# Designing a minibinder for a Synergistaceae endonuclease

The target is an endonuclease from Synergistaceae, possibly a single domain of it: MIAGIDPGRWKTGVAFAEGGGELLFSAIVPSEKAEVLVSAFKSGEWGALDRWGLEGEIKNIAGLTAEKIYVGGGTSSKEFTKNFPLEYITVDEYGTTLAARKIYWRLHRPRGIMKLIPTSLRTPPRNVDDLAAYAIILKACAD

The starting binder is: SSPAERRAREKGRLLYEIMKRIRLLRSGKVSEKEAERIKDVILELSYPLGKLELEDEAAAEAAANQ

Predicted starting complex, target first:
Amino acid sequence: MIAGIDPGRWKTGVAFAEGGGELLFSAIVPSEKAEVLVSAFKSGEWGALDRWGLEGEIKNIAGLTAEKIYVGGGTSSKEFTKNFPLEYITVDEYGTTLAARKIYWRLHRPRGIMKLIPTSLRTPPRNVDDLAAYAIILKACAD
Amino acid sequence: SSPAERRAREKGRLLYEIMKRIRLLRSGKVSEKEAERIKDVILELSYPLGKLELEDEAAAEAAANQ
């Protein structure tokens, strides 16, 4: 499977996709708990991430190896990757924030009065750092 | 007033403020700098509106399961 990571000051997004780009599981890990995420990548044991899961299901990644790992090149990237023990590819994160918002509304079609607001002006009612990590995968695979 | 009635009033207020600003953007009468500020306000208002929509969905689902 393919993994994407969006390191942030307070929140770190992580997403896992199959080779065709379909989202398997996503989570937002508190950046202060980044060692849990790193340990999961080292061991291939993903279960500890389920408590932070947002899209997909943890069982979709059970027993799978992250064969390609993409990391966003934002301001927190250097601190995250300083102690990351696996090979990774840095991806320019330009446009991934807007992409994450669009992905949210594709997965969670607006209902009622939210339909009246254009997608680009409609803030998702939750943090989407996990979908920014997924957008990093999609951007890397499109190149 | 009930929690549902309070949510409905706040949703109405938020929607009014959002749509007023969308009409202003569509008017073509604002500078690019002013348009960016207006878009930021719309983004700020749409977050609590979306939260209230989710709360209404959850309440409706809970009532259906009683």

All structures and effects described here come from computation, and none was measured in an experiment.

1. Should Ser46→Val + Glu53→Phe be considered a downgrade from the starting binder? Yes, a large predicted downgrade, with no reliable pose. On the binder's second helix, Ser46 hydrogen-bonds to the target's Thr123 and Leu121 backbone, while Glu53 rests against its Ile113 and Met114. Valine cannot make those side-chain bonds, but either substitution could be responsible. The start remains the working design.

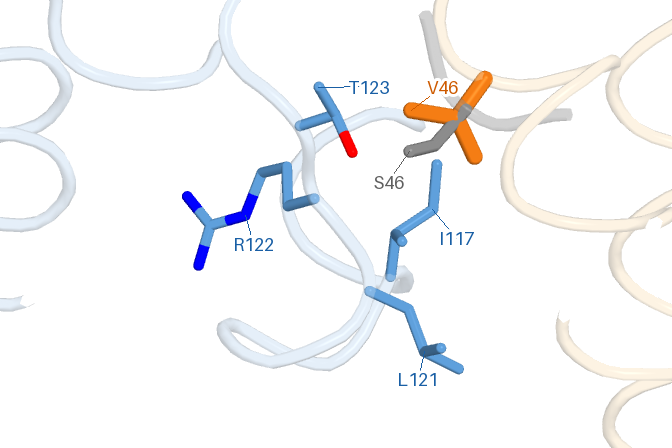
Ser46→Val beside target Ile117, Leu121, Arg122 and Thr123, with the old side chain gray, the new one orange and target residues blue. Only one of the repeated predictions is pictured each time, with dashes for its possible hydrogen bonds; only those that persist from model to model count as bonds in the text.

2. How should Leu15→Lys + Ser46→Phe + Leu54→Met rank against the working design? Far below it in predicted binding, and the mutant cannot be placed confidently. Leu15, on the binder's first helix, touches target Ile113 and Leu116, and Leu54 touches target Pro125. A charge on that greasy first patch may be costly, as may a bulky ring replacing the small serine.

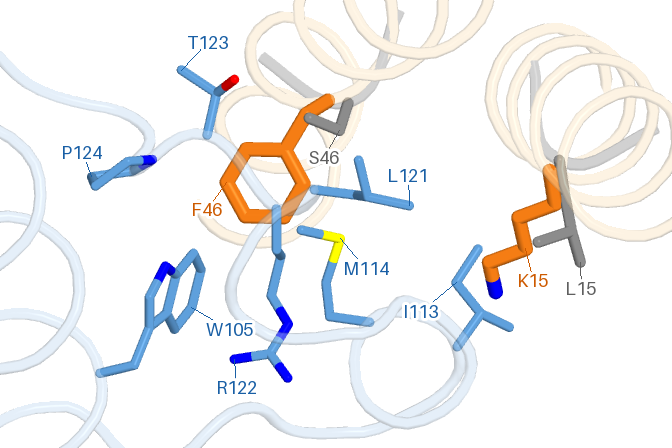
Ser46→Phe and Leu15→Lys overlaid on the earlier pose, near target Ile113, Leu121 and Thr123.

3. If Leu15→Phe + Asp40→Gln + Ser46→Val were the only differences from the working design, would binding remain the same? No, it is predicted to increase. Phe15 keeps leucine's contacts and adds target Ile117. Val46 trades serine's hydrogen bonds for packing against target Ile117, Arg122 and Thr123, while position 40 makes no lasting contact before or after. Elsewhere, binder Ile22 gains target Pro118 and Leu121, and Leu49 gains Ile117, though Lys11 leaves Ile113. Broader hydrophobic coverage plausibly explains the gain, and all three substitutions carry forward.

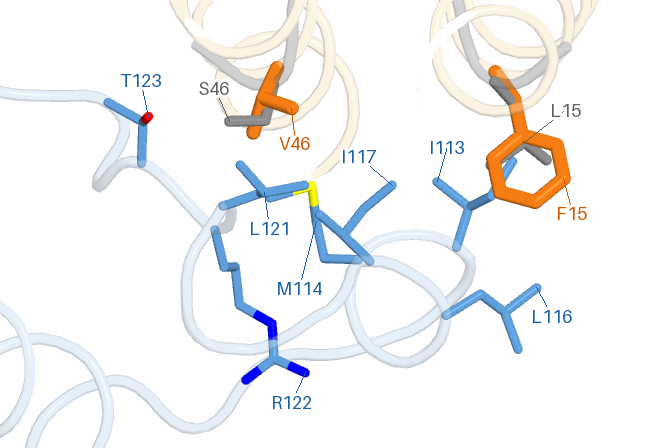
Ser46→Val and Leu15→Phe with target Ile113, Leu116, Ile117, Arg122 and Thr123.

4. Will Leu43→Gln + Gly50→Ala + Lys51→Arg + Glu53→Phe let the binder engage the target more strongly? Yes, more strongly, the prediction says. Gln43 retains leucine's contacts with target Leu121 and Thr123 and adds a hydrogen bond to Arg101. Ala50 rests on target Pro125, which glycine only grazed, and Arg51 adds a bond to that proline's backbone. Phe53 gives up glutamate's bond to the target's Ile113 backbone but still covers Ile113 and Met114.

Binder Phe15 and Ile22 lose their recently gained contacts, yet all four substitutions join the working design. Val46 and Phe53, which fared badly in the first mutant, now coexist, so their effect seems to depend on their surroundings.

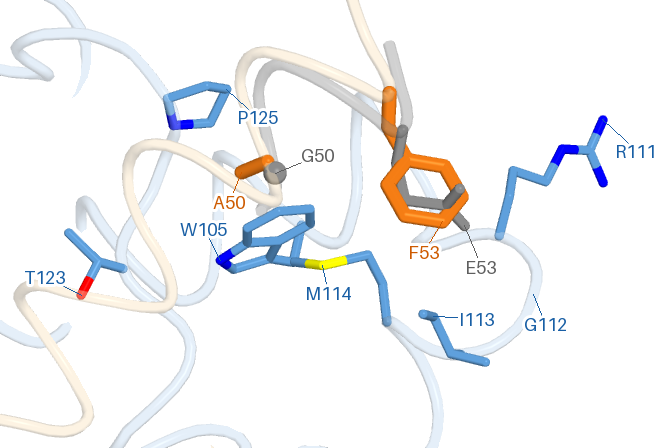
Glu53→Phe and Gly50→Ala with target Ile113, Met114 and Pro125.

5. Does Leu49→His + Leu54→Asp damage binding? It does: predicted binding suffers badly, and no dependable pose emerges. The binder's two leucines cover target Met114 and Pro125, respectively. Polar replacements are probably poor partners for these nonpolar surfaces.

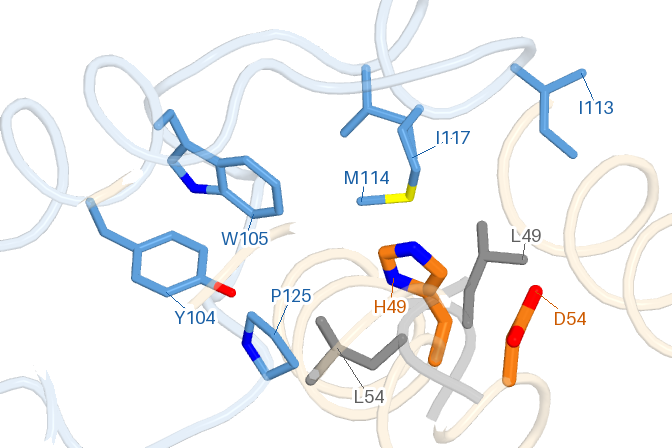
Leu49→His and Leu54→Asp overlaid on the earlier pose, near target Met114 and Pro125.

6. Is Arg26→Val + Leu49→Phe + Phe53→Thr a step down from the working design? Yes, a steep one in the prediction, with the placement uncertain. Binder Arg26 only brushes target Pro118, whereas Leu49 and Phe53 share target Met114. Enlarging one and shrinking the other may spoil their joint fit.

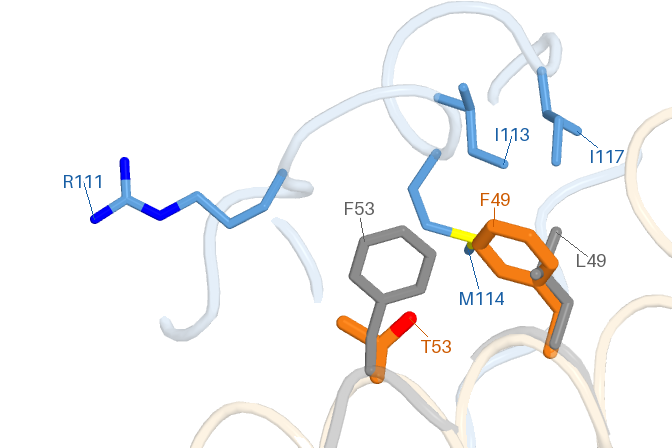
Leu49→Phe and Phe53→Thr overlaid on the earlier pose, near target Ile113 and Met114.

7. Where does Ile38→Leu + Glu55→Ala rank against the working design? Above it in predicted binding. Both positions lie on the binder's second helix, and neither holds a steady target contact before or after, so contacts do not explain the gain. Leucine and alanine both favor helices, which might help. Both are kept.

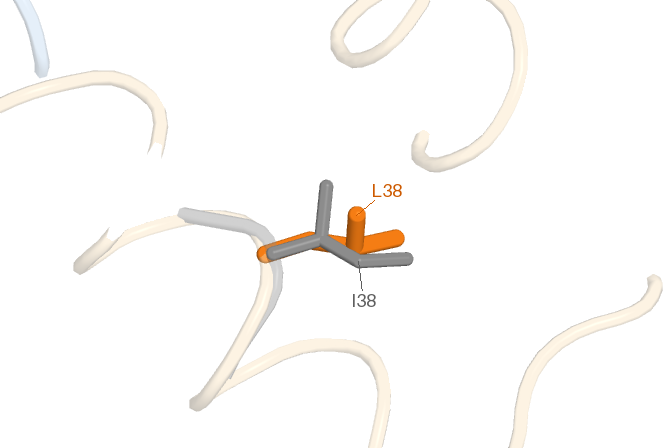
Ile38→Leu, with no target residue close enough to be drawn.

8. With only Val46→Thr + Phe53→Glu changed, would binding stay the same? No, it is predicted to fall sharply. Thr46 still lies against target Ile117 and Arg122 and restores hydrogen bonds to Leu121 and Thr123. Glu53, however, touches only target Met114, losing the ring's contacts with Arg111 and Ile113. Binder Gln43 swaps its bond to target Arg101 for one to the Ser120 backbone. The added hydrogen bonds apparently cannot offset the lost nonpolar coverage.

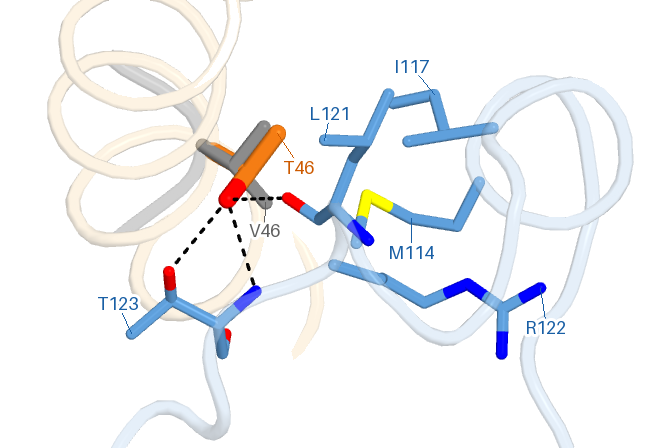
Val46→Thr with target Ile117, Leu121, Arg122 and Thr123.

9. Will Phe15→Met + Arg26→Lys + Arg51→Leu + Phe53→Tyr tighten the binder's hold? No, the modelled hold is much weaker. Met15 loses target Leu116, Lys26 loses a faint touch on Pro118, Leu51 cannot bond to the Pro125 backbone, and Tyr53 keeps only Met114. A new salt bridge between binder Glu57 and target Arg111 does not appear to compensate.

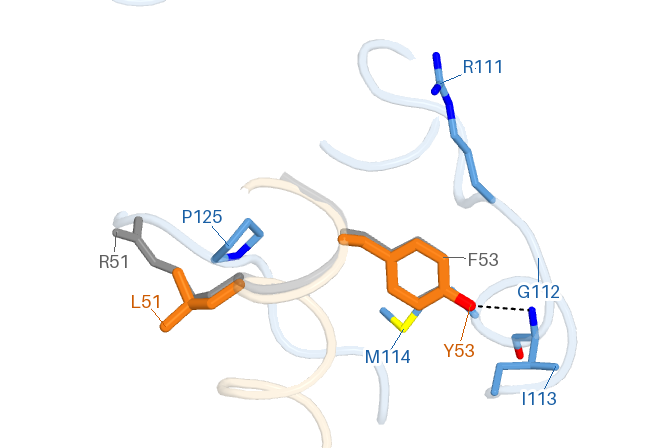
Phe53→Tyr and Arg51→Leu with target Arg111, Ile113, Met114 and Pro125.

10. Does Lys39→Leu + Ile42→Met + Ala50→Gln + Leu54→Ile harm binding? It does, severely by the prediction, leaving no trustworthy pose. Binder Lys39 and Ile42 lean on target Leu121, and Ala50 and Leu54 on target Pro125. Glutamine may be too large for alanine's space, although both patches change at once.

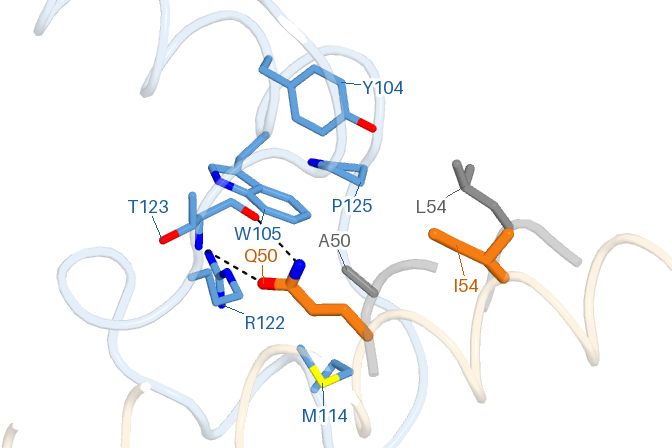
Ala50→Gln and Leu54→Ile with target Thr123 and Pro125.

11. Should Phe15→Trp + Tyr47→Val + Phe53→Arg + Leu54→Val count as a downgrade? Yes, a major predicted one, with the pose in doubt. The valines probably reach less of target Thr123 and Pro125, which binder Tyr47 and Leu54 cover between them. Arg53 would bring a like charge near target Arg111, and Trp15 may crowd target Ile113 and Leu116.

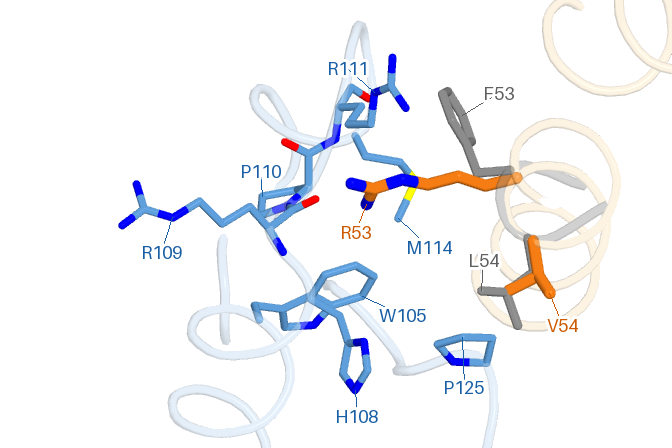
Phe53→Arg and Leu54→Val overlaid on the earlier pose, near target Arg111, Met114 and Pro125.

12. How does Ile18→Trp + Leu49→Ile + Glu57→Tyr compare with the working design? It is predicted to bind far worse and finds no convincing position. Binder Ile18 sits on target Ile117 and Leu49 on Met114, while Glu57 scarcely reaches Arg111. Tryptophan's bulk or isoleucine's different branching could upset the packing.

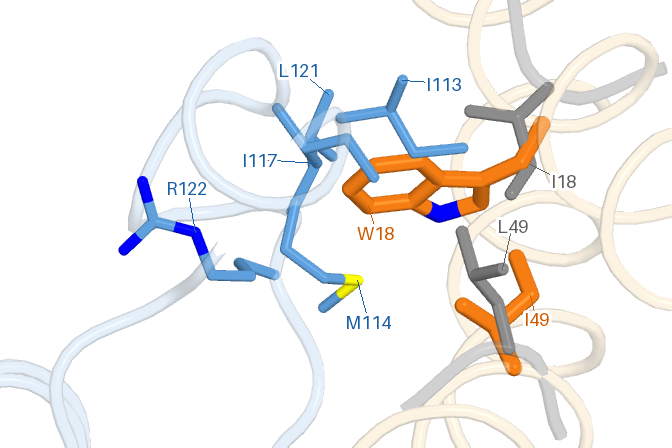
Leu49→Ile and Ile18→Trp overlaid on the earlier pose, near target Met114 and Ile117.

13. Would Phe15→Leu + Gln43→Ile + Phe53→Tyr leave binding unchanged? No, computed binding drops steeply, and the pose is unreliable. Isoleucine cannot supply Gln43's hydrogen bond to target Arg101, and both binder phenylalanines on target Ile113 are altered. Tyr53 also appeared in the ninth mutant, but has never been isolated.

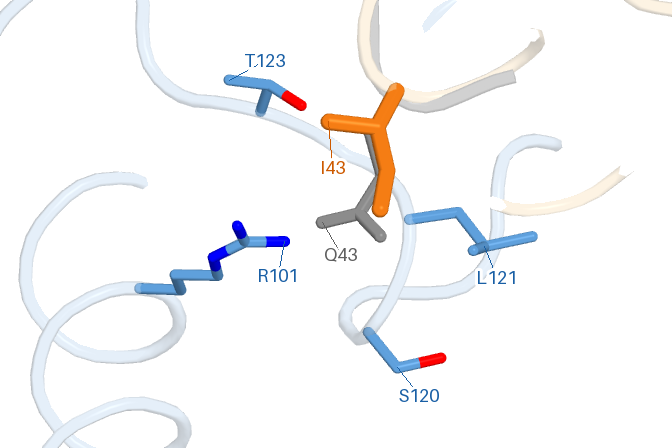
Gln43→Ile with target Arg101, Leu121 and Thr123.

14. Will Lys11→Met + Ile18→Leu + Ile42→Trp + Leu49→Phe strengthen the interaction? No, it is expected to be far weaker, with no settled pose. Binder Lys11 hardly meets target Ile113, but the other three residues pack against target Ile117, Leu121 and Met114, respectively. Two new aromatic rings may overfill this surface.

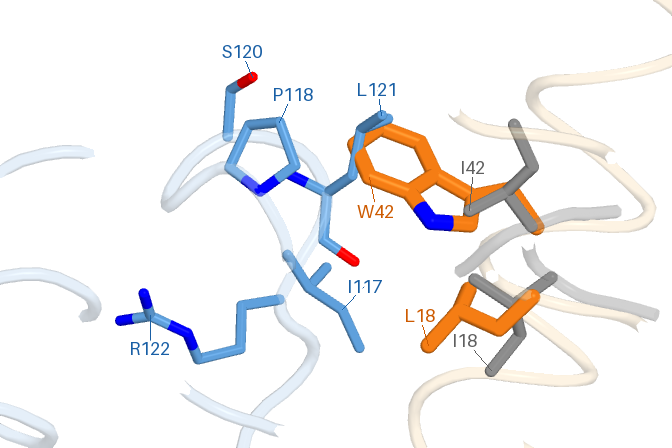
Ile42→Trp and Ile18→Leu overlaid on the earlier pose, near target Ile117 and Leu121.

15. Does Ile42→Leu + Arg51→Asp + Glu57→Lys hurt binding? It does: the predicted loss is large and the placement doubtful. Aspartate cannot donate Arg51's hydrogen bond to the target's Pro125 backbone. Lys57 may repel target Arg111, and Leu42 could fit differently against target Leu121.

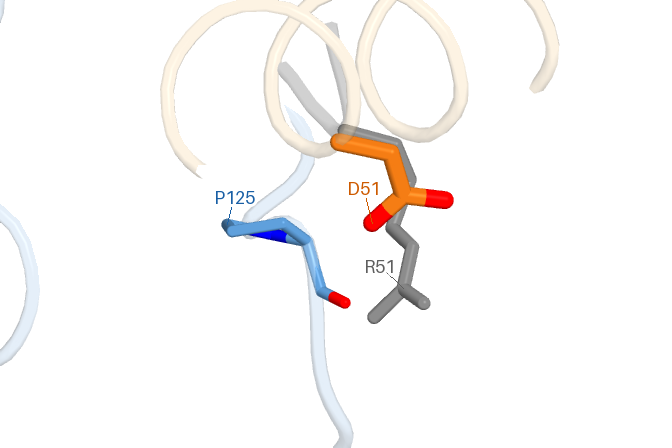
Arg51→Asp overlaid on the earlier pose, near target Pro125.

16. Is Phe15→Val + Lys39→Val + Leu49→Met + Phe53→Trp a downgrade? Yes, a large one as modelled, without a credible pose. The valines shorten side chains that reach target Ile113, Leu116 and Leu121, while the other substitutions reshape the cover over target Met114. Being hydrophobic is apparently not enough.

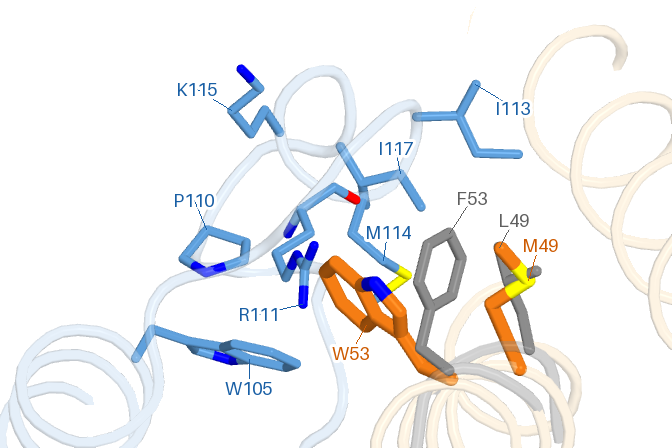
Phe53→Trp and Leu49→Met overlaid on the earlier pose, near target Arg111, Ile113 and Met114.

17. How should Phe15→Tyr + Leu25→Trp + Leu49→Ile + Leu54→Arg be ranked? Far below the working design in predicted binding, with the pose unresolved. Tyr15 brings a hydroxyl toward target Ile113 and Leu116, and Arg54 a charge toward Pro125, either of which could be unfavorable. Binder Leu49's fit on target Met114 changes too, and tryptophan adds bulk where Leu25 just skims target Leu121.

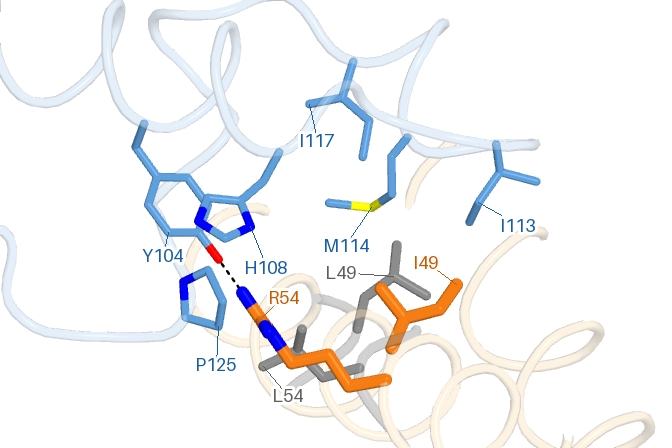
Leu54→Arg and Leu49→Ile with target Met114 and Pro125.

18. If Phe15→Leu + Leu49→Tyr were the only changes, would binding hold steady? No, it is predicted to decrease greatly, and the pose is uncertain. Leucine already touched target Ile113 and Leu116 in the starting binder, so suspicion leans toward tyrosine fitting poorly against target Met114. The pair cannot be separated, however.

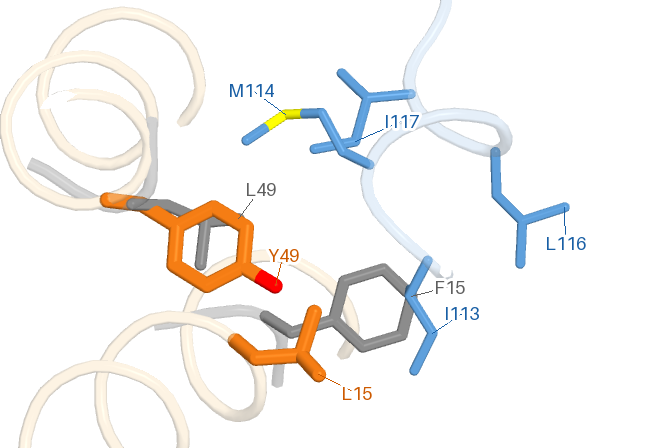
Leu49→Tyr and Phe15→Leu with target Ile113, Met114 and Leu116.

The best design overall is the seventh mutant, which has a confidently modelled interface and far better predicted binding than the start. It carries Leu15→Phe + Ile38→Leu + Asp40→Gln + Leu43→Gln + Ser46→Val + Gly50→Ala + Lys51→Arg + Glu53→Phe + Glu55→Ala.

Its sequence is: SSPAERRAREKGRLFYEIMKRIRLLRSGKVSEKEAERLKQVIQELVYPLARLFLADEAAAEAAANQ

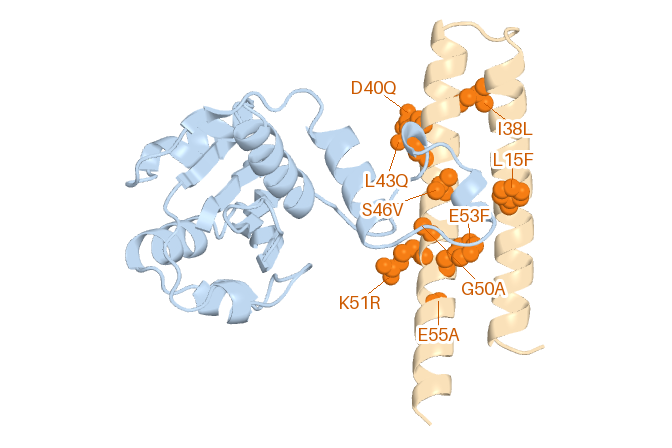
The final complex, with the target pale blue, the binder pale orange and side chains that differ from the start as orange spheres.

The predictions favor closely fitted, mostly nonpolar side chains along the target's stretch from Ile113 to Pro125. Binder Phe15, Leu49 and Phe53 cover the patch formed by target Ile113, Met114 and Leu116. Binder Ile18 and Val46 meet target Ile117, while Ile22, Lys39 and Ile42 surround target Leu121. Target Pro125 takes a small Ala50, flanked by Tyr47, Arg51 and Leu54. The favored polar contacts run from binder Gln43 to target Arg101 and Thr123, and from binder Arg51 to the target's Pro125 backbone.

The predictions argue against extra bulk at binder positions 18, 42 and 50, and against trading nonpolar coverage for hydrogen bonds. Every mutant that replaced Leu49 or Leu54, or Phe15 or Phe53 once they were in place, fared far worse, even with similar side chains. Since no substitution was tried alone, these preferences are inferred from combinations.